An arginine on a strand of IscA, an iron-binding Fe-S cluster assembly protein from Pseudonocardiaceae, placed a positive charge among the aromatic and aliphatic side chains of the site covered by this nanobody. All structures and outcomes here were computed, and none has been tested in the lab.

Target: MTARRAPEGRTVLDIDETAISAIKELTDAAGVAPRGGLRIARTPDQRFDLSIAARPGGDDEVVTSEDGARVFLEPRAAEVLSEKVLDVRTDDDGRFHFGVYPKL

Starting nanobody: QWQLVESGGGLVQAGGSLRLSCTASGFTISTVVMGWYRQTAGNEREWVAFIKTDGSTRYADSVKGRFTISRDNAKNTVYLQMNSLKPEDTAVYYCATGEYLDTGKQSWGQGTPVTVSS

The predicted pose of the binder on its target:
């Protein structure tokens, strides 16, 4: 197969600026910066488990933003989220809610 | 309860224009990523355009330069201005939020049909 998309690794989750800021805030508050990150795992019931982790799991894919925010993707999560961009909204209580939208 | 209602679809000749509207209730549209998707029979929904919370926009290559997404925060409404319409733009158009990972769900409107005749 010789047809190639651009070499920028377009199949990997991108991290939006809103999510970068939130991840840095959360990892700093948890005392795991700068090596820690947001861990995203796919559960058997087709949901996601999100946590702040000091290090990636053994098989996790690691995505690092240019500003040093880190996301650790369990392999099934990496596959499902490969064409997405991670962002965040903040609710009235100050809680972060991570979401995704299509990568283009 | 987050609700989205689309309107503005219809029948139009190729080269024509339509403006779709999506009015939200239960949340403030400026606090979430909002997007337009479209679906033809027998196919999965494809995204068309979205507007981020900071107001920046992204477009699918097939509509870039012809479609414009915008919002009016006072009316809690997102728009899709569709110009230079082509028969391949024929689809049901849906407004949606981003997918939130804590729920695994998106909020979607009911859809508004657009038919572009040659």
């Amino acid at each position: 197969m010789t047809a190639r998309r651009a070499p920028e690794g377009r199949t990997v989750l991108d991290i939006d600026e809103t999510a970068i800021s939130a991840i840095k805030e959360l990892t700093d508050a948890a005392g795991v910066a700068p090596r820690g990150g947001l861990r995203i795992a796919r559960t058997p019931d087709q949901r996601f488990d999100l946590s702040i982790a000091a290090r990636p799991g053994g098989d996790d894919e690691v995505v690092t933003s240019e500003d040093g925010a880190r996301v650790f993707l369990e392999p099934r999560a990496a596959e499902v989220l490969s064409e997405k961009v991670l962002d965040v909204r903040t609710d009235d209580d100050g809680r972060f809610h991570f979401g995704v939208y299509p990568k283009l | 309860q987050w609700q989205l209602v689309e309107s503005g679809g219809g029948l139009v000749q190729a080269g024509g224009s339509l403006r779709l509207s999506c009015t939200a209730s239960g949340f403030t549209i400026s606090t979430v990523v909002m997007g337009w998707y479209r679906q033809t029979a027998g196919n999965e929904r494809e995204w068309v355009a979205f507007i981020k919370t900071d107001g920046s926009t992204r477009y699918a290559d097939s509509v870039k330069g012809r479609f414009t997404i915008s919002r009016d925060n006072a009316k809690n409404t997102v728009y899709l201005q569709m110009n230079s319409l082509k028969p391949e733009d024929t689809a049901v158009y849906y407004c949606a939020t981003g997918e939130y990972l804590d729920t695994g769900k998106q909020s979607w409107g009911q859809g508004t049909p657009v038919t572009v005749s040659s």

Numbering is sequential along each chain, with no antibody scheme. Initially, CDR3 residues E99 and L101 made backbone hydrogen bonds to the target's V100 and F98, while the binder's W2 and Y100 lay against that arginine, R89. Other binder residues covered the target's Y101, P102 and L104.

The first mutant, F50R/T103E, ranked higher than the start and was kept. In CDR2, R50 still touched the target's Y101 but gave up P102. In CDR3, where threonine had lacked a steady partner, E103 formed a salt bridge with the target's R89 and rested against H97. That charge pairing plausibly helped, though the substitutions arrived together.

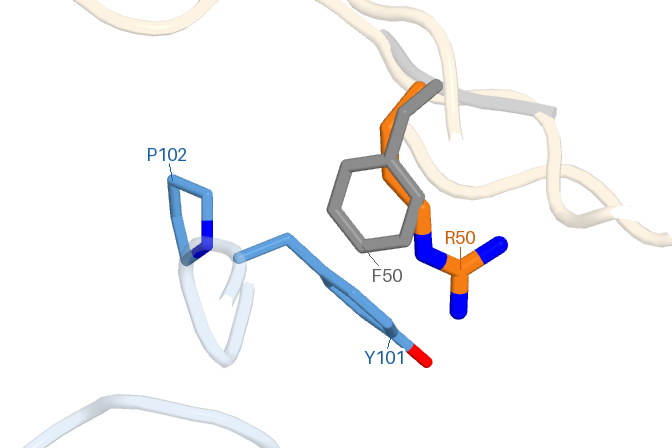
F50R beside the target's Y101 and P102, with the old side chain gray, the new one orange and target residues blue. Throughout, dashed lines are the polar contacts of just the one model drawn; a bond that most other predictions lack is treated as absent in the text.

With E99Y, predicted affinity rose, making this the best design so far. Tyrosine preserved the backbone hydrogen bond to the target's V100 and added packing against F48 and V100. This nonpolar patch probably suited a ring better than a carboxylate.

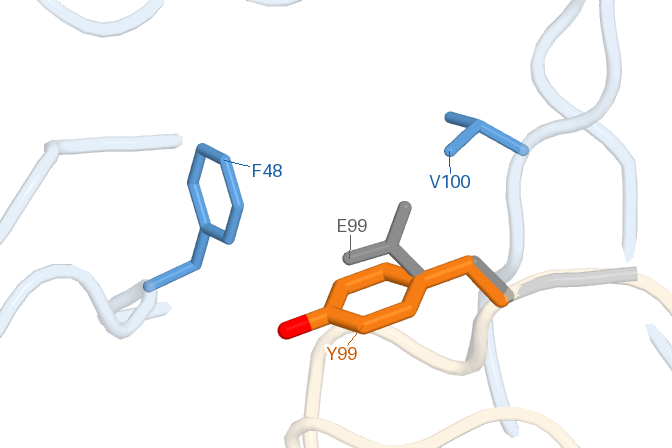
E99Y with the target's F48 and V100.

The reversion R50F scored below the best design so far. Phenylalanine regained the target's P102 while holding on to Y101, so the contacts did not explain the drop. R50 stayed.

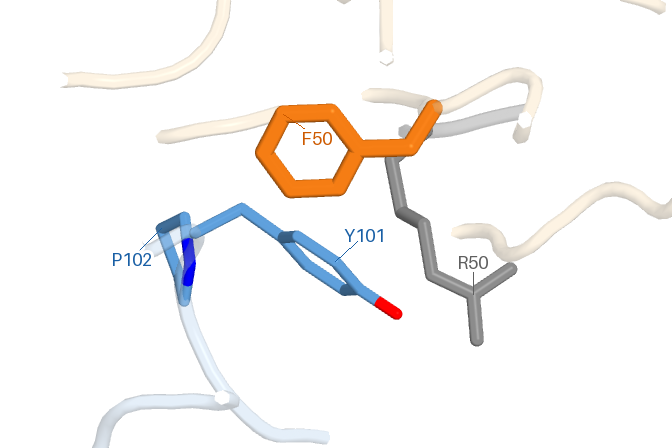
R50F next to the target's Y101 and P102.

G98I/G104D left the ranking about level and was not adopted. Both CDR3 glycines had only grazed the target, whereas I98 lay against its G99 and Y101 and D104 formed a salt bridge with its R47. The binder's V32, however, lost a contact with the target's R89, perhaps offsetting those gains.

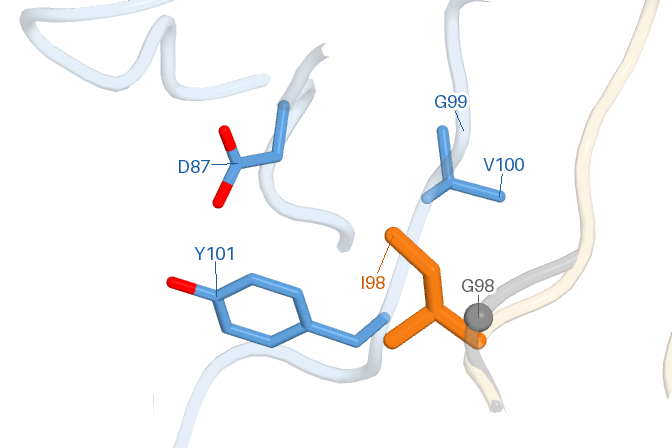
G98I among the target's D87, G99, V100 and Y101.

The modelled interface deteriorated sharply with V32Q/R50F. V32, in CDR1, had touched the target's R89, and R50 its Y101, but the mutant could not be placed on the target with confidence, leaving no new contacts to interpret.

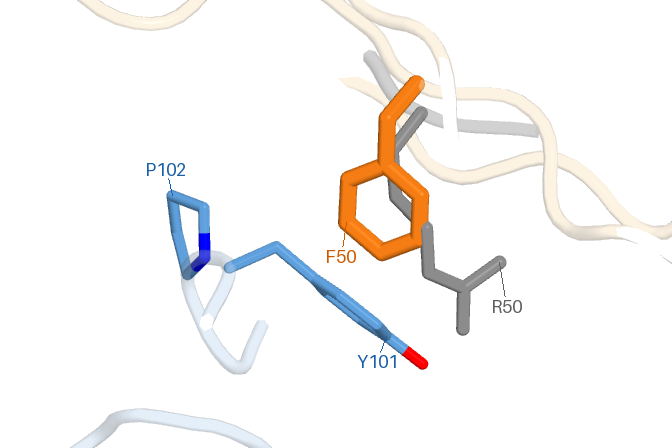
R50F shown with the target's Y101 and P102.

G104D alone ranked far lower than the best design so far. Aspartate again paired with the target's R47, but the binder's V32 and R50 lost their respective partners, R89 and Y101. The new salt bridge may have come at the expense of fit elsewhere.

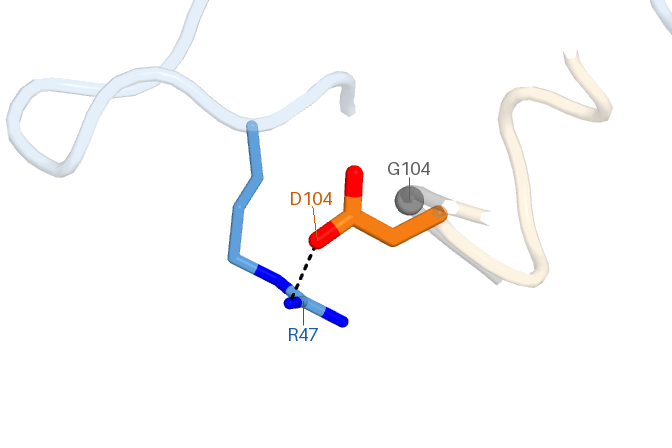
G104D and the target's R47.

T31S/G98I was predicted to diminish binding. In CDR1, serine only brushed the target's R89, as threonine had. I98 again met the target's G99 and Y101, and the binder's R50 gained a hydrogen bond to that tyrosine, so the contacts offered no clear cause.

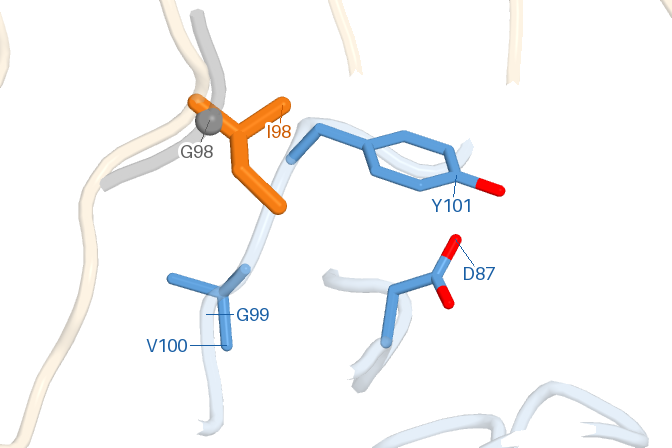
G98I near the target's D87, G99, V100 and Y101.

Predicted affinity was much lower for Y99L/E103D/G104D. Leucine held the backbone bond to the target's V100 but no longer reached F48. D103 lost the salt bridge to the target's R89, and D104 hardly met R47. The shorter side chains at 99 and 103 may both have lacked reach, though their effects could not be separated.

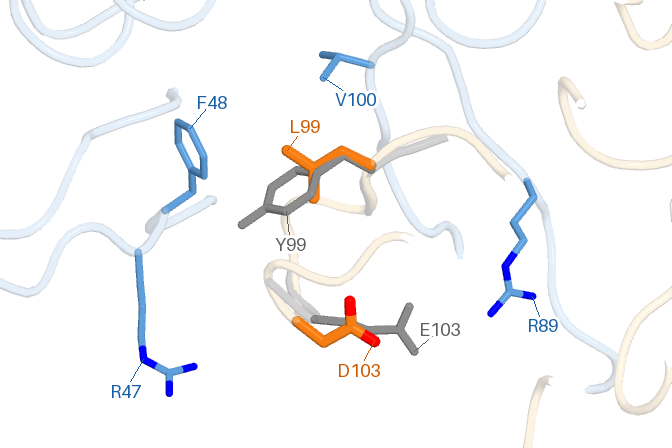
Y99L and E103D with the target's R47, F48, R89 and V100.

I29V/G104D scored above the best design so far, and both substitutions were carried forward. D104 bridged to the target's R47, and the binder's L101 gained hydrophobic contacts with the target's I40 and L81. Since G104D alone had fared so poorly, I29V made the difference, although neither residue at this CDR1 position steadily touched the target. An indirect effect on how the loops sat is one possibility.

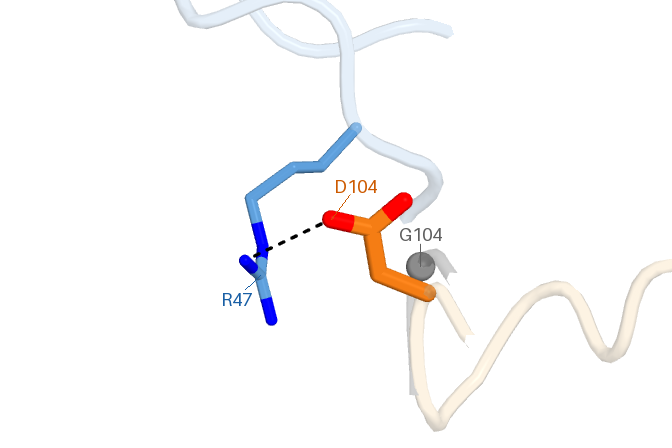
G104D beside the target's R47.

On this new background, T31S/G98I ranked lower. S31 remained at the fringe of the target's R89, I98 covered its G99 and Y101, and the binder's D102 gained a hydrogen bond to the target's F98 backbone. Even a close approach of like charges, between the binder's K105 and the target's R89, disappeared. None of this accounted for the decline.

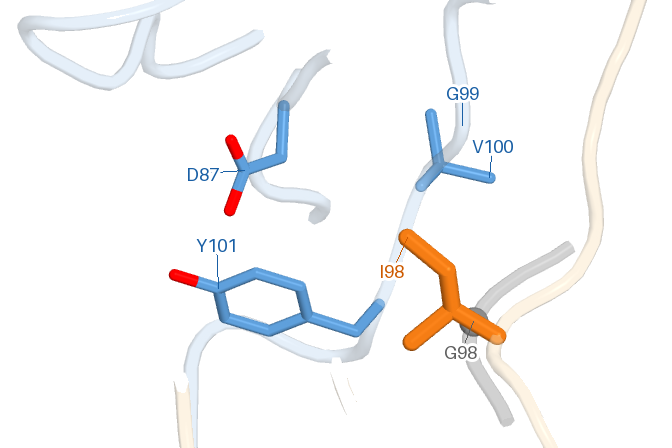
G98I alongside the target's D87, G99, V100 and Y101.

R50F/D54N/G98I left predicted affinity essentially unchanged and was set aside. F50 touched the target's Y101, as arginine had, and position 54 in CDR2 stayed out of steady contact. I98 spanned the target's G99, V100 and Y101, but losses may have cancelled the benefit: the binder's Y37, Y99 and L101 stopped packing against P102, V100 and I40, respectively.

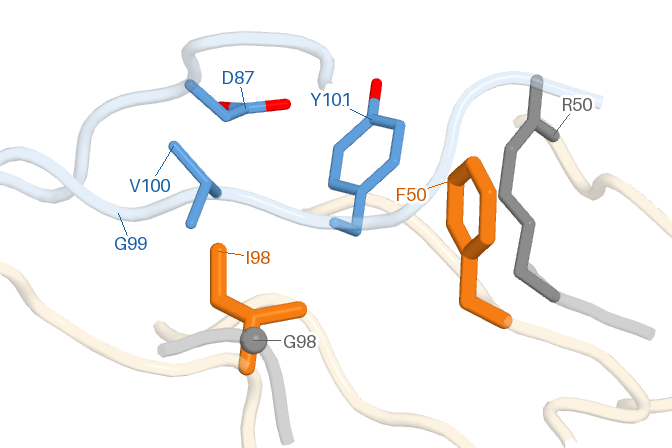
G98I and R50F with the target's D87, G99, V100 and Y101.

The modelled interface improved with V32Q/R50F/G98I, which became the best design so far. Q32 lay against the target's R89, which valine by now only skimmed, and F50 reached P102 as well as Y101. The I98 contacts and the losses elsewhere matched the previous mutant. Glutamine's longer, polar side chain may have tipped the balance, but V32Q/R50F had done very poorly earlier, so any benefit seemed to depend on the other residues present.

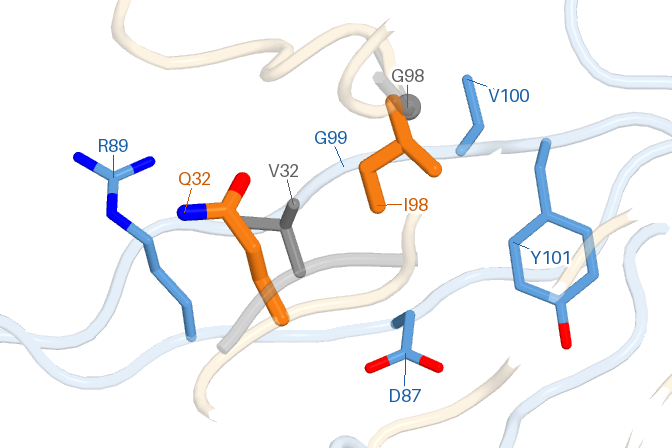
G98I and V32Q with the target's D87, R89, G99, V100 and Y101.

Q32E/E103D was predicted to diminish binding greatly. E32 gained a salt bridge to the target's R89, while D103 lost both its own bridge to R89 and its contact with H97. The binder's D102 also let go of the target's F98 backbone. As in the earlier mutant containing E103D, aspartate seemed too short, and an acid supplied from CDR1 did not compensate.

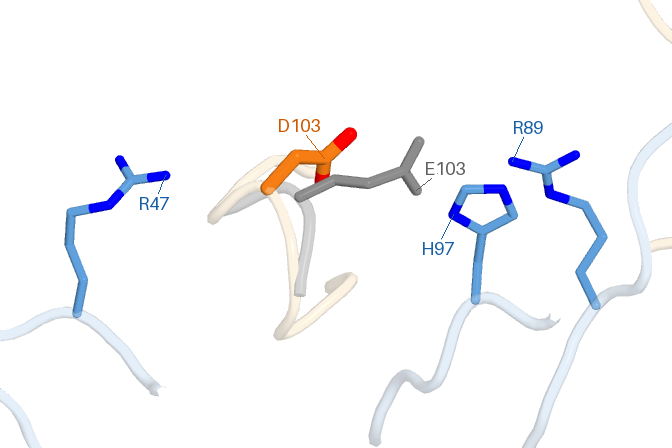
E103D among the target's R47, R89 and H97.

Y100F scored below the best design so far. The CDR3 ring still lay against the target's R89 and H97 but lost G99. Only a hydroxyl had been removed, suggesting that this group helped the side chain fit against the strand.

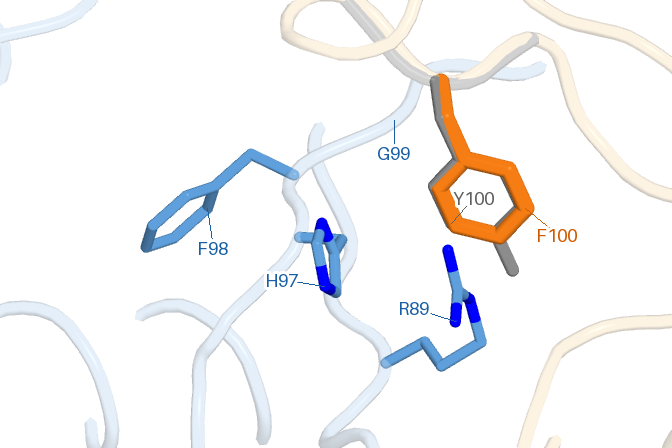
Y100F with the target's R89, H97, F98 and G99.

For V33W/Y99H, predicted affinity fell steeply. In CDR1, valine had touched the target's Y101, and tryptophan extended to D87, V88 and R89 as well. H99 kept tyrosine's contacts, and new polar interactions appeared elsewhere. Yet the binder's W2 and Q32 came away from the target's R89, and its F50 from P102. The bulky indole may have displaced its neighbours, or histidine may have been too polar for the target's F48.

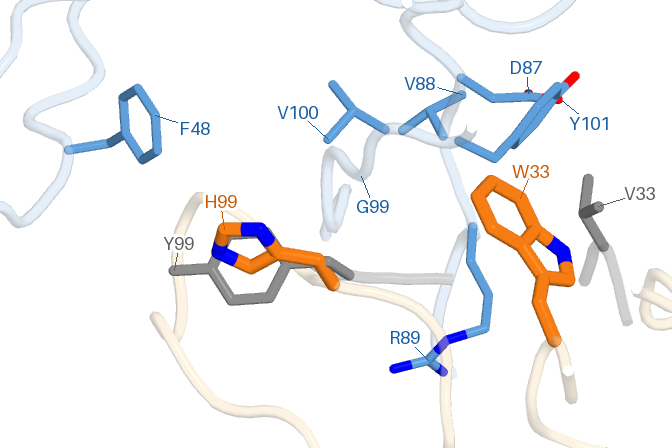
V33W and Y99H with the target's F48, D87, V88, R89, G99, V100 and Y101.

Y99D/D104N ranked far lower. D99 retained the backbone bond to the target's V100 but lost F48, while neutral N104 gave up the salt bridge to R47. Putting a charge beside a nonpolar patch and removing one beside an arginine could each have been costly.

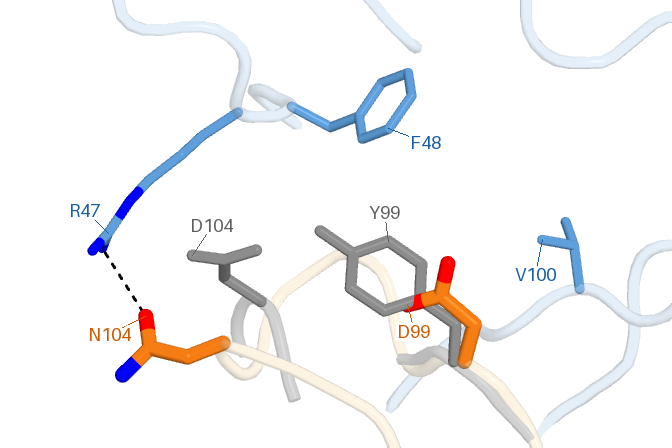
Y99D and D104N near the target's R47, F48 and V100.

With K52L/Y59T, both in CDR2, the modelled interface deteriorated. Leucine traded lysine's salt bridge with the target's D16 for contact with Y101, while position 59 only grazed the target's L104 either way. The lost charge pair was the likelier cause, although neither substitution was tried alone.

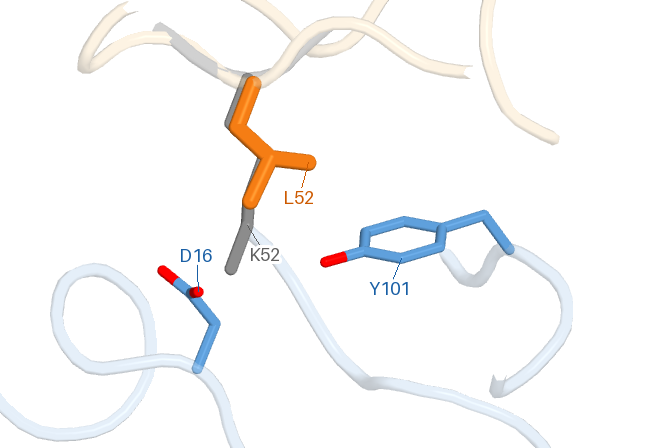
K52L with the target's D16 and Y101.

The best design overall was therefore the one produced by V32Q/R50F/G98I, and it ranked far higher than the start, with a confidently predicted interface. It carried I29V/V32Q/G98I/E99Y/T103E/G104D, position 50 having returned to phenylalanine.

Final nanobody: QWQLVESGGGLVQAGGSLRLSCTASGFTVSTQVMGWYRQTAGNEREWVAFIKTDGSTRYADSVKGRFTISRDNAKNTVYLQMNSLKPEDTAVYYCATIYYLDEDKQSWGQGTPVTVSS

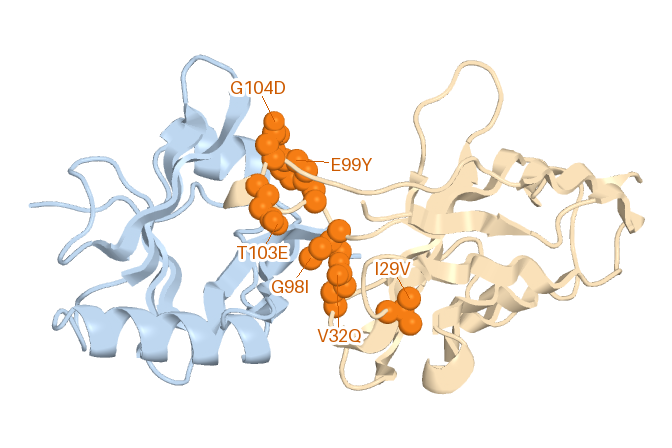
The final complex, with the target pale blue, the binder pale orange and side chains that differ from the start as orange spheres.

Against this target, the predictions favored a CDR3 that bonded backbone to backbone with the target's F98 and V100 and matched the surface around them. That meant a tyrosine at binder position 99 for the target's F48, another at 100 for R89, H97 and G99, and a hydrophobic side chain at 101, where leucine was never varied, for F48, L50 and L81. Around this core they favored complementary charges, with the binder's E103, D104 and K52 facing the target's R89, R47 and D16, respectively.

Some preferences were conditional: the binder's D104 improved the ranking only alongside V29, and its Q32, F50 and I98 did so only as a group. The predictions argued against removing the hydroxyl from the binder's Y100. On the less direct evidence of combined substitutions, they also disfavored shortening its E103, replacing its Y99 with smaller side chains, removing the charges at 52 or 104, and putting tryptophan at 33, even though that residue touched more of the target.